# Designing an antibody against a MmcQ/YjbR protein

Our target is a MmcQ/YjbR family DNA-binding protein from Thomasclavelia.

Target sequence: MQQCIDGNPYRTRILDYVAERYQSYPQFPWKSAPEHGTLKTAKGKWYGVIMHIPYRSLGIDVDGMTDVCNLKNRPEFIQELIDYKCFYPAYHMNKTYWFTILLDQKLSWKQLQELIDESYRLVSAGK

Starting antibody Fv, with heavy and light chains each numbered sequentially: VH: EVQLVESGAEVKKPGSSVKVSCMASGGIFSILSFSWVRQAPGQGLEWMGGIIIDFGKTNYAQKFQGRVTITADASTSTVYMELSSLRSEDTAVYYCARAELEMTEDGYTLTMDVWGQGTTVTVSS VL: QSALTQPASLSGSPGQSITISCSGSSSDIGRLNSVSWYQQHPGKAPKLIIYDVSKRPSGVSDRLSGSKSGTTASLTISGLQAEDEADYYCSSYIGDNVFVFGGGTKLTVL

Backbone model:
Amino acid sequence: MQQCIDGNPYRTRILDYVAERYQSYPQFPWKSAPEHGTLKTAKGKWYGVIMHIPYRSLGIDVDGMTDVCNLKNRPEFIQELIDYKCFYPAYHMNKTYWFTILLDQKLSWKQLQELIDESYRLVSAGK
Amino acid sequence: EVQLVESGAEVKKPGSSVKVSCMASGGIFSILSFSWVRQAPGQGLEWMGGIIIDFGKTNYAQKFQGRVTITADASTSTVYMELSSLRSEDTAVYYCARAELEMTEDGYTLTMDVWGQGTTVTVSS
Amino acid sequence: QSALTQPASLSGSPGQSITISCSGSSSDIGRLNSVSWYQQHPGKAPKLIIYDVSKRPSGVSDRLSGSKSGTTASLTISGLQAEDEADYYCSSYIGDNVFVFGGGTKLTVL
């Protein structure tokens, strides 16, 4: 199996992190998109989606595929976060409450953990 | 914000074909999805078919299977609907609509939330 | 024949509330919560007014509300106004990139 099916290091690091911290494991509910994994809280609410999508699906004029992660946050934070470099309007999810992280960029692992934890917290609180 | 502009009115003879265009502006074309819906004079809305560009997937209402073809051209941000073997009862206004796609645990859902202005196609001898 | 059944016409007076029904089979409307409602004025394209059974797009009046029970969805318009006079269509997304429509309801405000 090629490494690109498993994605870049951040895809693996995210999955390891949420497994260890939240006992959260990806589920793959879409037969047409078998690499799209949902991350759920203990109550079964999704707080993240790990995917492998074309760069062009983010408006990037580059051939090929990339790993991305959708996470939830407050609308005002998302509006300030979107930079069209690491952070994009949500891929196929509500763009008011979700955003997409391009995982091939240089990202602070600490920042990424904080974003994951915030998404988990908001979803657990019914937000 | 996505806006849809359809091609101009067409007058066609029975037995011919018509190809209606729908140009999208705004958004990222490759992740948009579209439906075609028609309305004959004095009648209701009738779903014809749709395309999910991102998934490379089309589907058609059984009534139109074999006569309708929906395609997309990313270089011009345009979706096309071609209806062949035209009959007089195909006289209608043809709308394109963006079908907003959202991923859910049961698959994806689609909502026709942005509509074109409609294209009148008249089939007469 | 339409997959979803709506009354062909309804009327109401200004200020009243009216409810438009939309019924179908379990597979056409009962199984999923993907019901939409469209308002269409003469000569105009349809406009989405309700989606996912009860949600309103931005800019749609809170006088319009939607609900579903079993295999029947309903659109309620409270405080009827002259501009509510239009044709109303329900639609259901039934999965697999397929939609069905109701036959439409002509609403007259008297």

Every structure and binding effect here comes from computation rather than measurement, and may be mistaken.

## Round 1: heavy S30N + L101M

We begin with heavy S30N + L101M, and the result is a large predicted loss. In the parent sequence, heavy S30 in CDR-H1 grazes the target's helical R56 and S57, while heavy L101 in CDR-H3 rests against target H92. The variant cannot be placed reliably on the target. Perhaps flexible methionine fits H92 less well than branched leucine, but either mutation could be responsible.

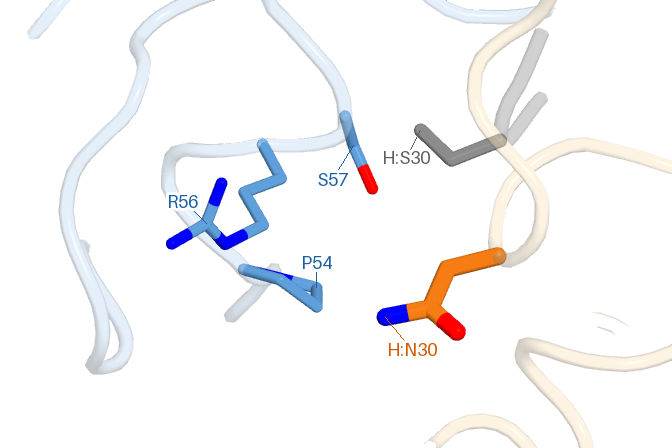
Heavy S30N near target P54, R56 and S57, with the old side chain gray, the new one orange and the target blue. Here and below, any dashes link polar atoms that lie close in one sampled model; the text goes by what most predictions agree on, which may be fewer bonds.

## Round 2: heavy E102K

With heavy E102K, computed binding goes down. The CDR-H3 glutamate makes only light contact with target H92 and N94, yet lysine leaves the binding position uncertain. The charge reversal may be unwelcome beside this loop, which also carries target K95. We keep the glutamate.

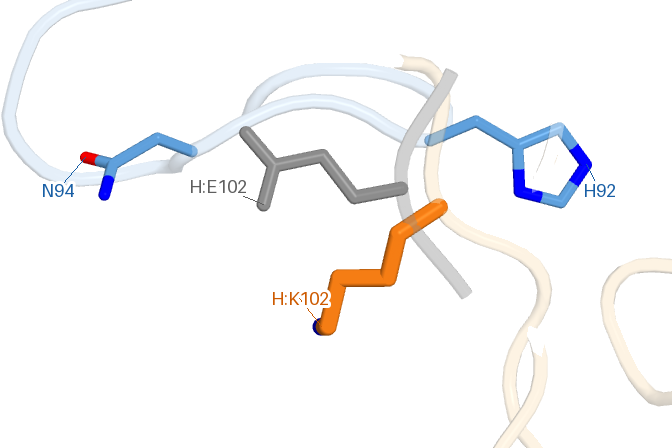
Heavy E102K beside target H92 and N94.

## Round 3: heavy I28R + M103I + T104R

Next comes heavy I28R + M103I + T104R, and predicted affinity is much lower. Look at what these residues do in the parent sequence. Heavy I28 lies against target S57, L58 and G59, and heavy T104 brushes W30 and W46. Heavy M103 nestles among target W30, W46, M51, H92 and M93, with a backbone hydrogen bond to H92.

No dependable complex emerges for the variant. Isoleucine may lack the reach for that largely hydrophobic site, and the arginines add bulk and charge, but we cannot separate these effects.

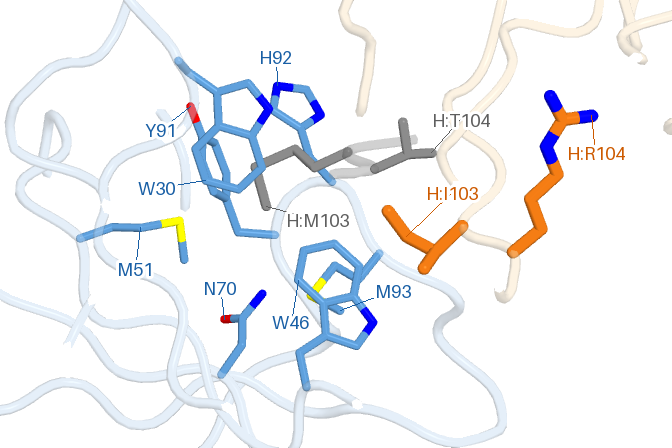
Heavy M103I + T104R, overlaid on the parent pose, near target W30, W46, M51, H92 and M93.

## Round 4: heavy I31L + F55R

Heavy I31L + F55R brings a large predicted loss. Heavy I31 sits against target S57 and Y91, and heavy F55, in CDR-H2, just reaches Y91. After the change, the antibody's placement is unclear. Reshaping one nonpolar side chain could spoil the fit, as could trading an aromatic ring for a charge.

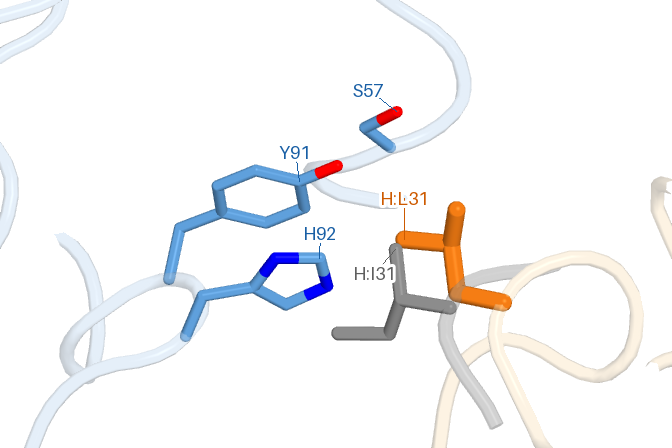
Heavy I31L with target S57, Y91 and H92.

## Round 5: heavy L101M + E105Y

Computed binding falls sharply with heavy L101M + E105Y. Heavy L101 contacts target H92, and heavy E105 skims G44 and W46. The variant has no trustworthy pose. Tyrosine might crowd that loop, but L101M, shared with round 1, is also a suspect.

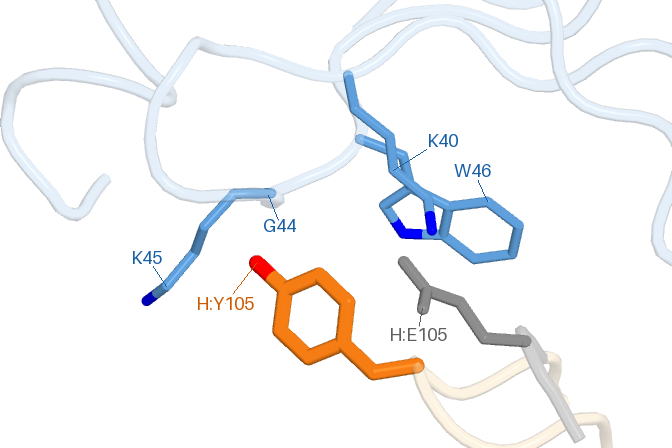
Heavy E105Y, overlaid on the parent pose, near target K40, G44, K45 and W46.

## Round 6: heavy Y108L

For heavy Y108L alone, predicted affinity is higher. Both tyrosine and leucine at this CDR-H3 position only brush target W30. Meanwhile, heavy I28 loses contact with target S57, and heavy I31 with Y91. So the contacts don't explain the gain. This variant becomes the parent sequence.

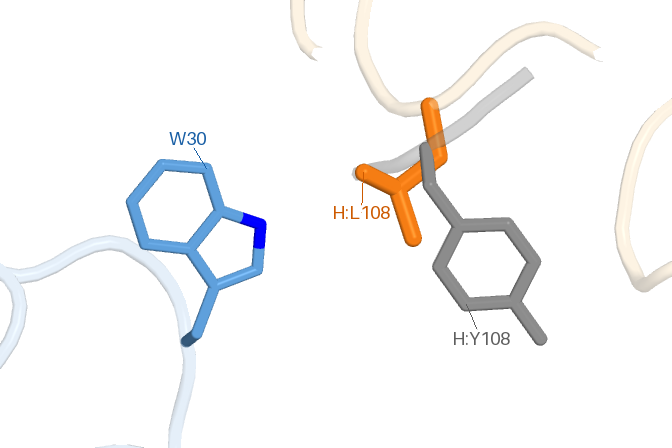
Heavy Y108L next to target W30.

## Round 7: heavy I28R + S30R

Now take heavy I28R + S30R, where computed binding goes far down. Heavy I28 lies along target L58 and G59, and heavy S30 grazes R56. With the arginines, no convincing arrangement is found. Repulsion from target R56 is a reasonable guess, as is the loss of isoleucine's nonpolar contact.

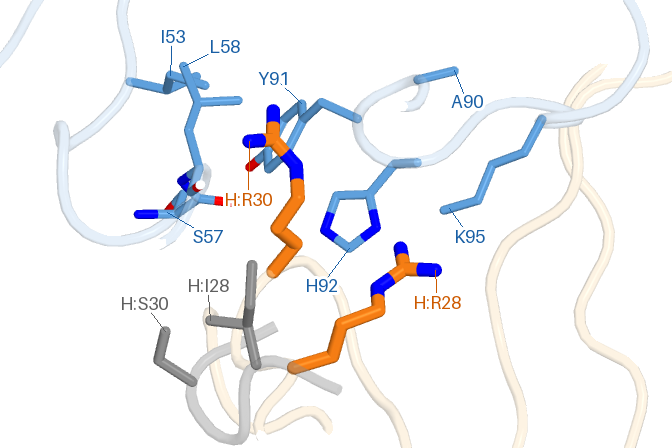
Heavy I28R + S30R, overlaid on the parent pose, with target S57, L58, Y91 and H92 among the residues drawn.

## Round 8: heavy I31D + L101F

The pair heavy I31D + L101F gives a large predicted loss. In the parent sequence, heavy I31 meets target S57 and heavy L101 meets H92, but the variant's pose is too uncertain to read. Aspartate is costly to bury, and phenylalanine is bulkier than leucine, so either could be the trouble.

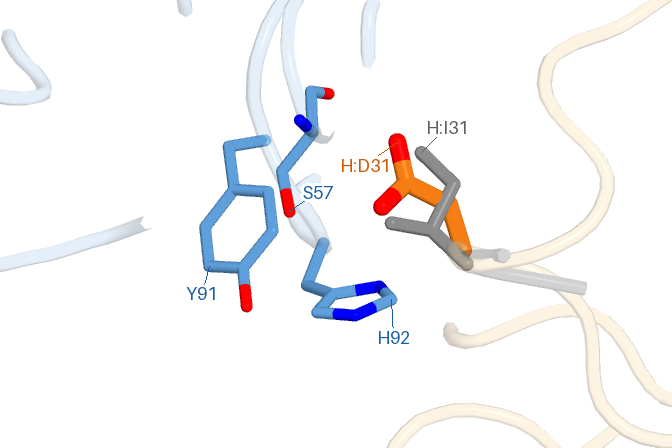
Heavy I31D, overlaid on the parent pose, near target S57, Y91 and H92.

## Round 9: heavy L101M + E105D

Predicted affinity is far lower for heavy L101M + E105D. In the current parent sequence, heavy E105 leans on target W46 and hydrogen bonds to its backbone, while heavy L101 still touches H92. The variant cannot be positioned with confidence. Aspartate keeps the charge but may be too short for that bond, though L101M again clouds the comparison.

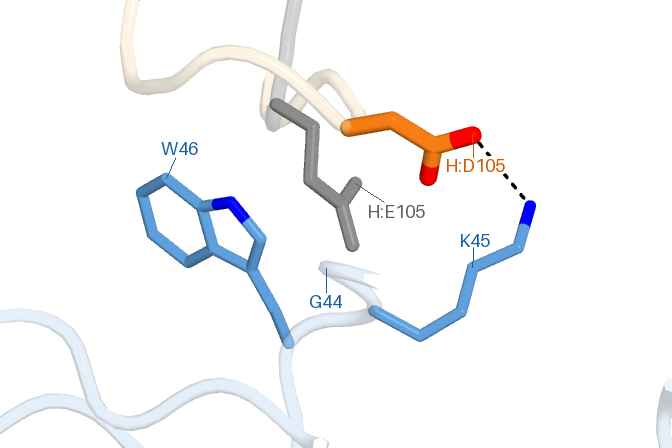
Heavy E105D beside target G44, K45 and W46.

## Round 10: heavy D54G

Here is a single mutation, heavy D54G, and computed binding drops steeply. This CDR-H2 aspartate hydrogen bonds to target Y91 and H92. Glycine has no side chain to make those bonds, and the complex becomes poorly defined. We can infer that the carboxylate helps anchor the antibody, although glycine may also loosen the loop.

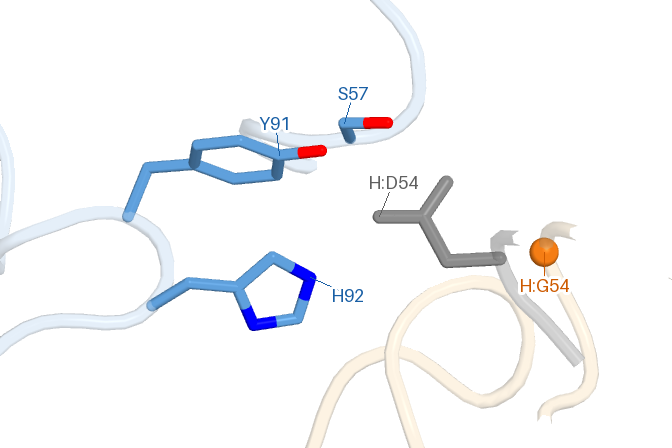
Heavy D54G, overlaid on the parent pose, with target S57, Y91 and H92.

## Round 11: heavy G107D + L108Y + M112I

Heavy G107D + L108Y + M112I comes out as a predicted loss. Heavy D107 grazes target P29, W30 and K31, where glycine had no stable contact. The restored tyrosine lies against target W30 and S32 and hydrogen bonds to S32. Heavy position 112 stays off the target.

CDR-H1 gains contacts too, but heavy E105 loses its bond to the target W46 backbone, which may outweigh the additions. Notice that extra contacts need not mean a better prediction.

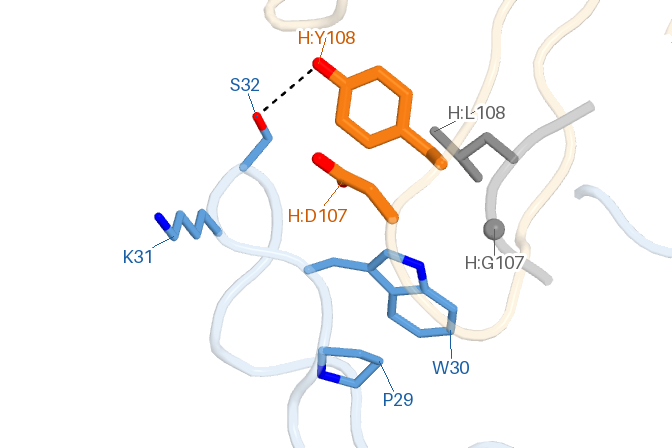
Heavy L108Y + G107D with target P29, W30, K31 and S32.

## Round 12: heavy T104S

With heavy T104S, predicted affinity is lower. Both side chains only skim target W46. Nearby, heavy E105 picks up target K45, while heavy M103 loses M51. Threonine's methyl group may help shape CDR-H3 so that the methionine sits properly. The parent sequence stays.

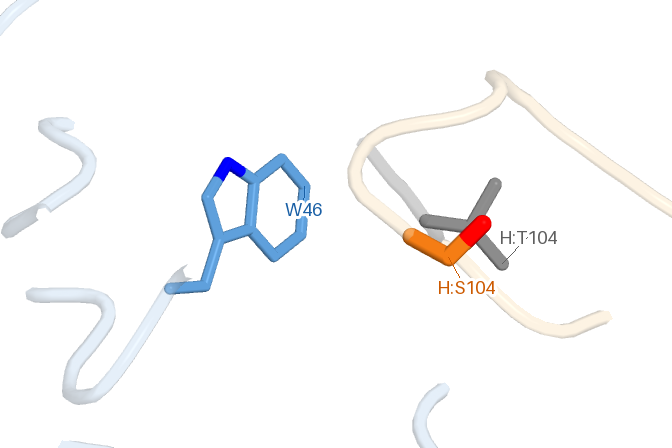
Heavy T104S next to target W46.

## Round 13: heavy L101M + E105D + G107N

We see a large predicted loss from heavy L101M + E105D + G107N. The first two mutations alter the residues meeting target H92 and W46, while heavy G107 has no lasting contact. Once more, no reliable pose appears. Round 9 fared similarly without G107N, so we learn little about the asparagine.

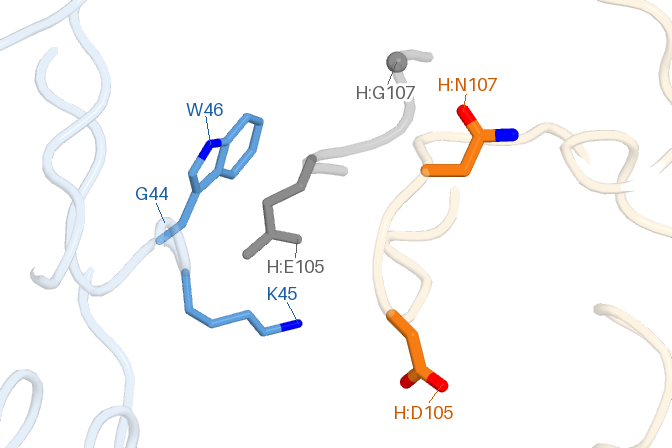
Heavy E105D + G107N, overlaid on the parent pose, near target G44, K45 and W46.

## Round 14: heavy S30M + L108S

Computed binding goes up with heavy S30M + L108S. Methionine settles against target R56, which serine only grazed, plausibly using the nonpolar stretch of the arginine. Heavy S108 gives up leucine's faint contact with target W30.

Elsewhere, heavy I28 and I31 regain target S57 and Y91 respectively, and heavy D54 adds a hydrogen bond to S57. Heavy L101 loses its side-chain contact with target H92, and heavy M103 loses M93. Neither mutation is tested alone, and we carry both into the new parent sequence.

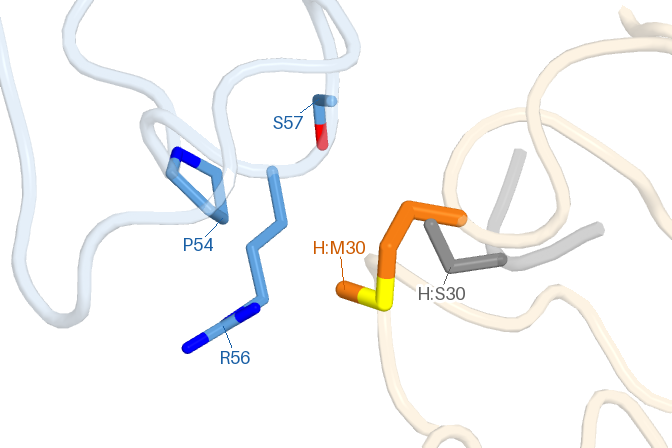
Heavy S30M with target P54, R56 and S57.

## Round 15: heavy G107N + S108L + light Y93Q

Heavy G107N + S108L + light Y93Q yields a predicted gain. Neither heavy position had a steady contact before. Now heavy N107 makes a backbone hydrogen bond with target W30, and heavy L108 rests against that tryptophan, a natural partner for leucine. Light position 93, in CDR-L3, remains off the target.

Heavy M30 and D54 also reach target P54, and heavy I31 reaches H92. In exchange, heavy E100 loses a salt bridge to target K95, and heavy E102 leaves M93 and N94. A closer fit around W30 may explain the gain, but credit belongs to the set, which becomes the parent sequence.

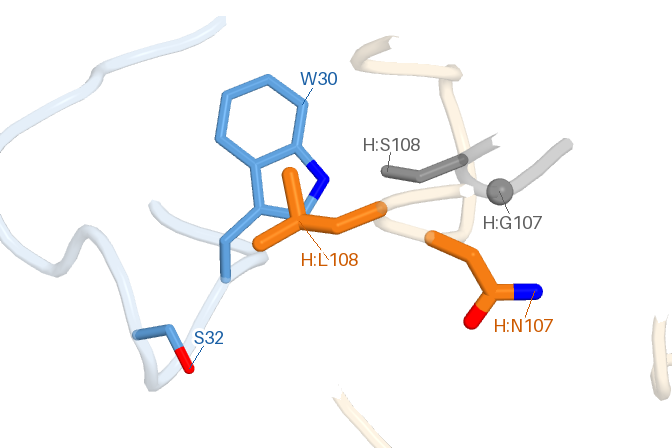
Heavy S108L + G107N beside target W30 and S32.

## Round 16: heavy L101F + L108N

With heavy L101F + L108N, predicted affinity is much lower. Phenylalanine still touches target H92 but loses the backbone hydrogen bond made at heavy L101. Asparagine drops leucine's contact with target W30.

The changes spread: heavy F55 leaves target S32, heavy T104 loses its backbone bond to W30, and heavy M103 trades M51 for W46. Heavy E102 regains target M93. CDR-H3 appears to have shifted, and either mutation could be the cause.

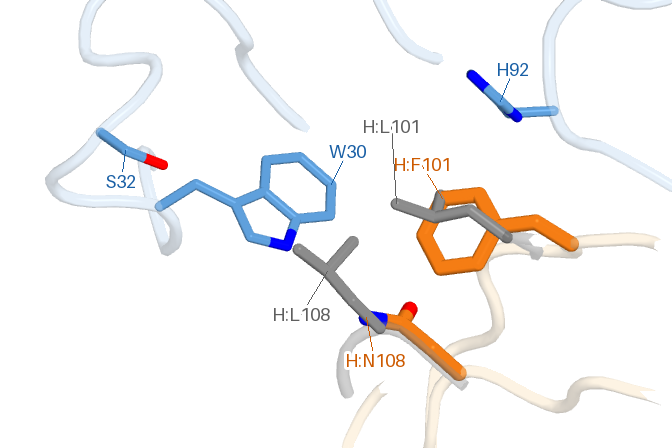
Heavy L101F + L108N with target W30, S32 and H92.

## What this target wants from a binder

The best design comes from round 15. It differs from the start by heavy S30M + G107N + Y108L + light Y93Q, with much higher predicted affinity and a confidently modelled interface.

Its sequence: VH: EVQLVESGAEVKKPGSSVKVSCMASGGIFMILSFSWVRQAPGQGLEWMGGIIIDFGKTNYAQKFQGRVTITADASTSTVYMELSSLRSEDTAVYYCARAELEMTEDNLTLTMDVWGQGTTVTVSS VL: QSALTQPASLSGSPGQSITISCSGSSSDIGRLNSVSWYQQHPGKAPKLIIYDVSKRPSGVSDRLSGSKSGTTASLTISGLQAEDEADYYCSSQIGDNVFVFGGGTKLTVL

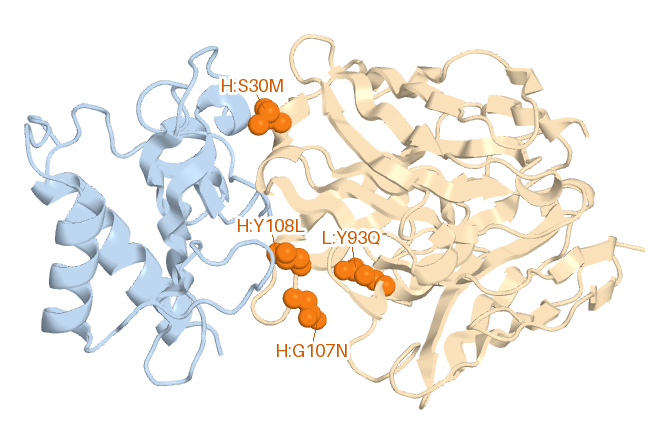
The whole final complex, with the target pale blue, the antibody pale orange and the side chains that differ from the start as orange spheres.

The predictions favor a heavy chain that surrounds the target's Y91 and H92. Heavy D54 supplies a carboxylate that bonds to both and to S57. Heavy L101 offers a branched nonpolar side chain beside H92, and heavy M103 a long, flexible one among target W30, M51, H92 and M93. Both also make backbone bonds with H92.

On one flank, the predictions favor nonpolar heavy I28, M30 and I31 along the target's P54 to G59 stretch. On the other, heavy T104 and N107 make backbone bonds with target W30, heavy L108 covers it, and heavy E105 reaches W46. Aromatic heavy F55 lies against target S32, A33, H36 and H92, while light D96 hydrogen bonds to S32.

The clearest things to avoid, each a predicted loss on its own, are glycine at heavy 54, lysine at heavy 102 and serine at heavy 104. Every variant that replaces heavy L101 or introduces arginine also fares far worse, though always alongside other mutations. Overall, the predictions favor preserving the anchors around target H92 and refining the fit near R56 and W30.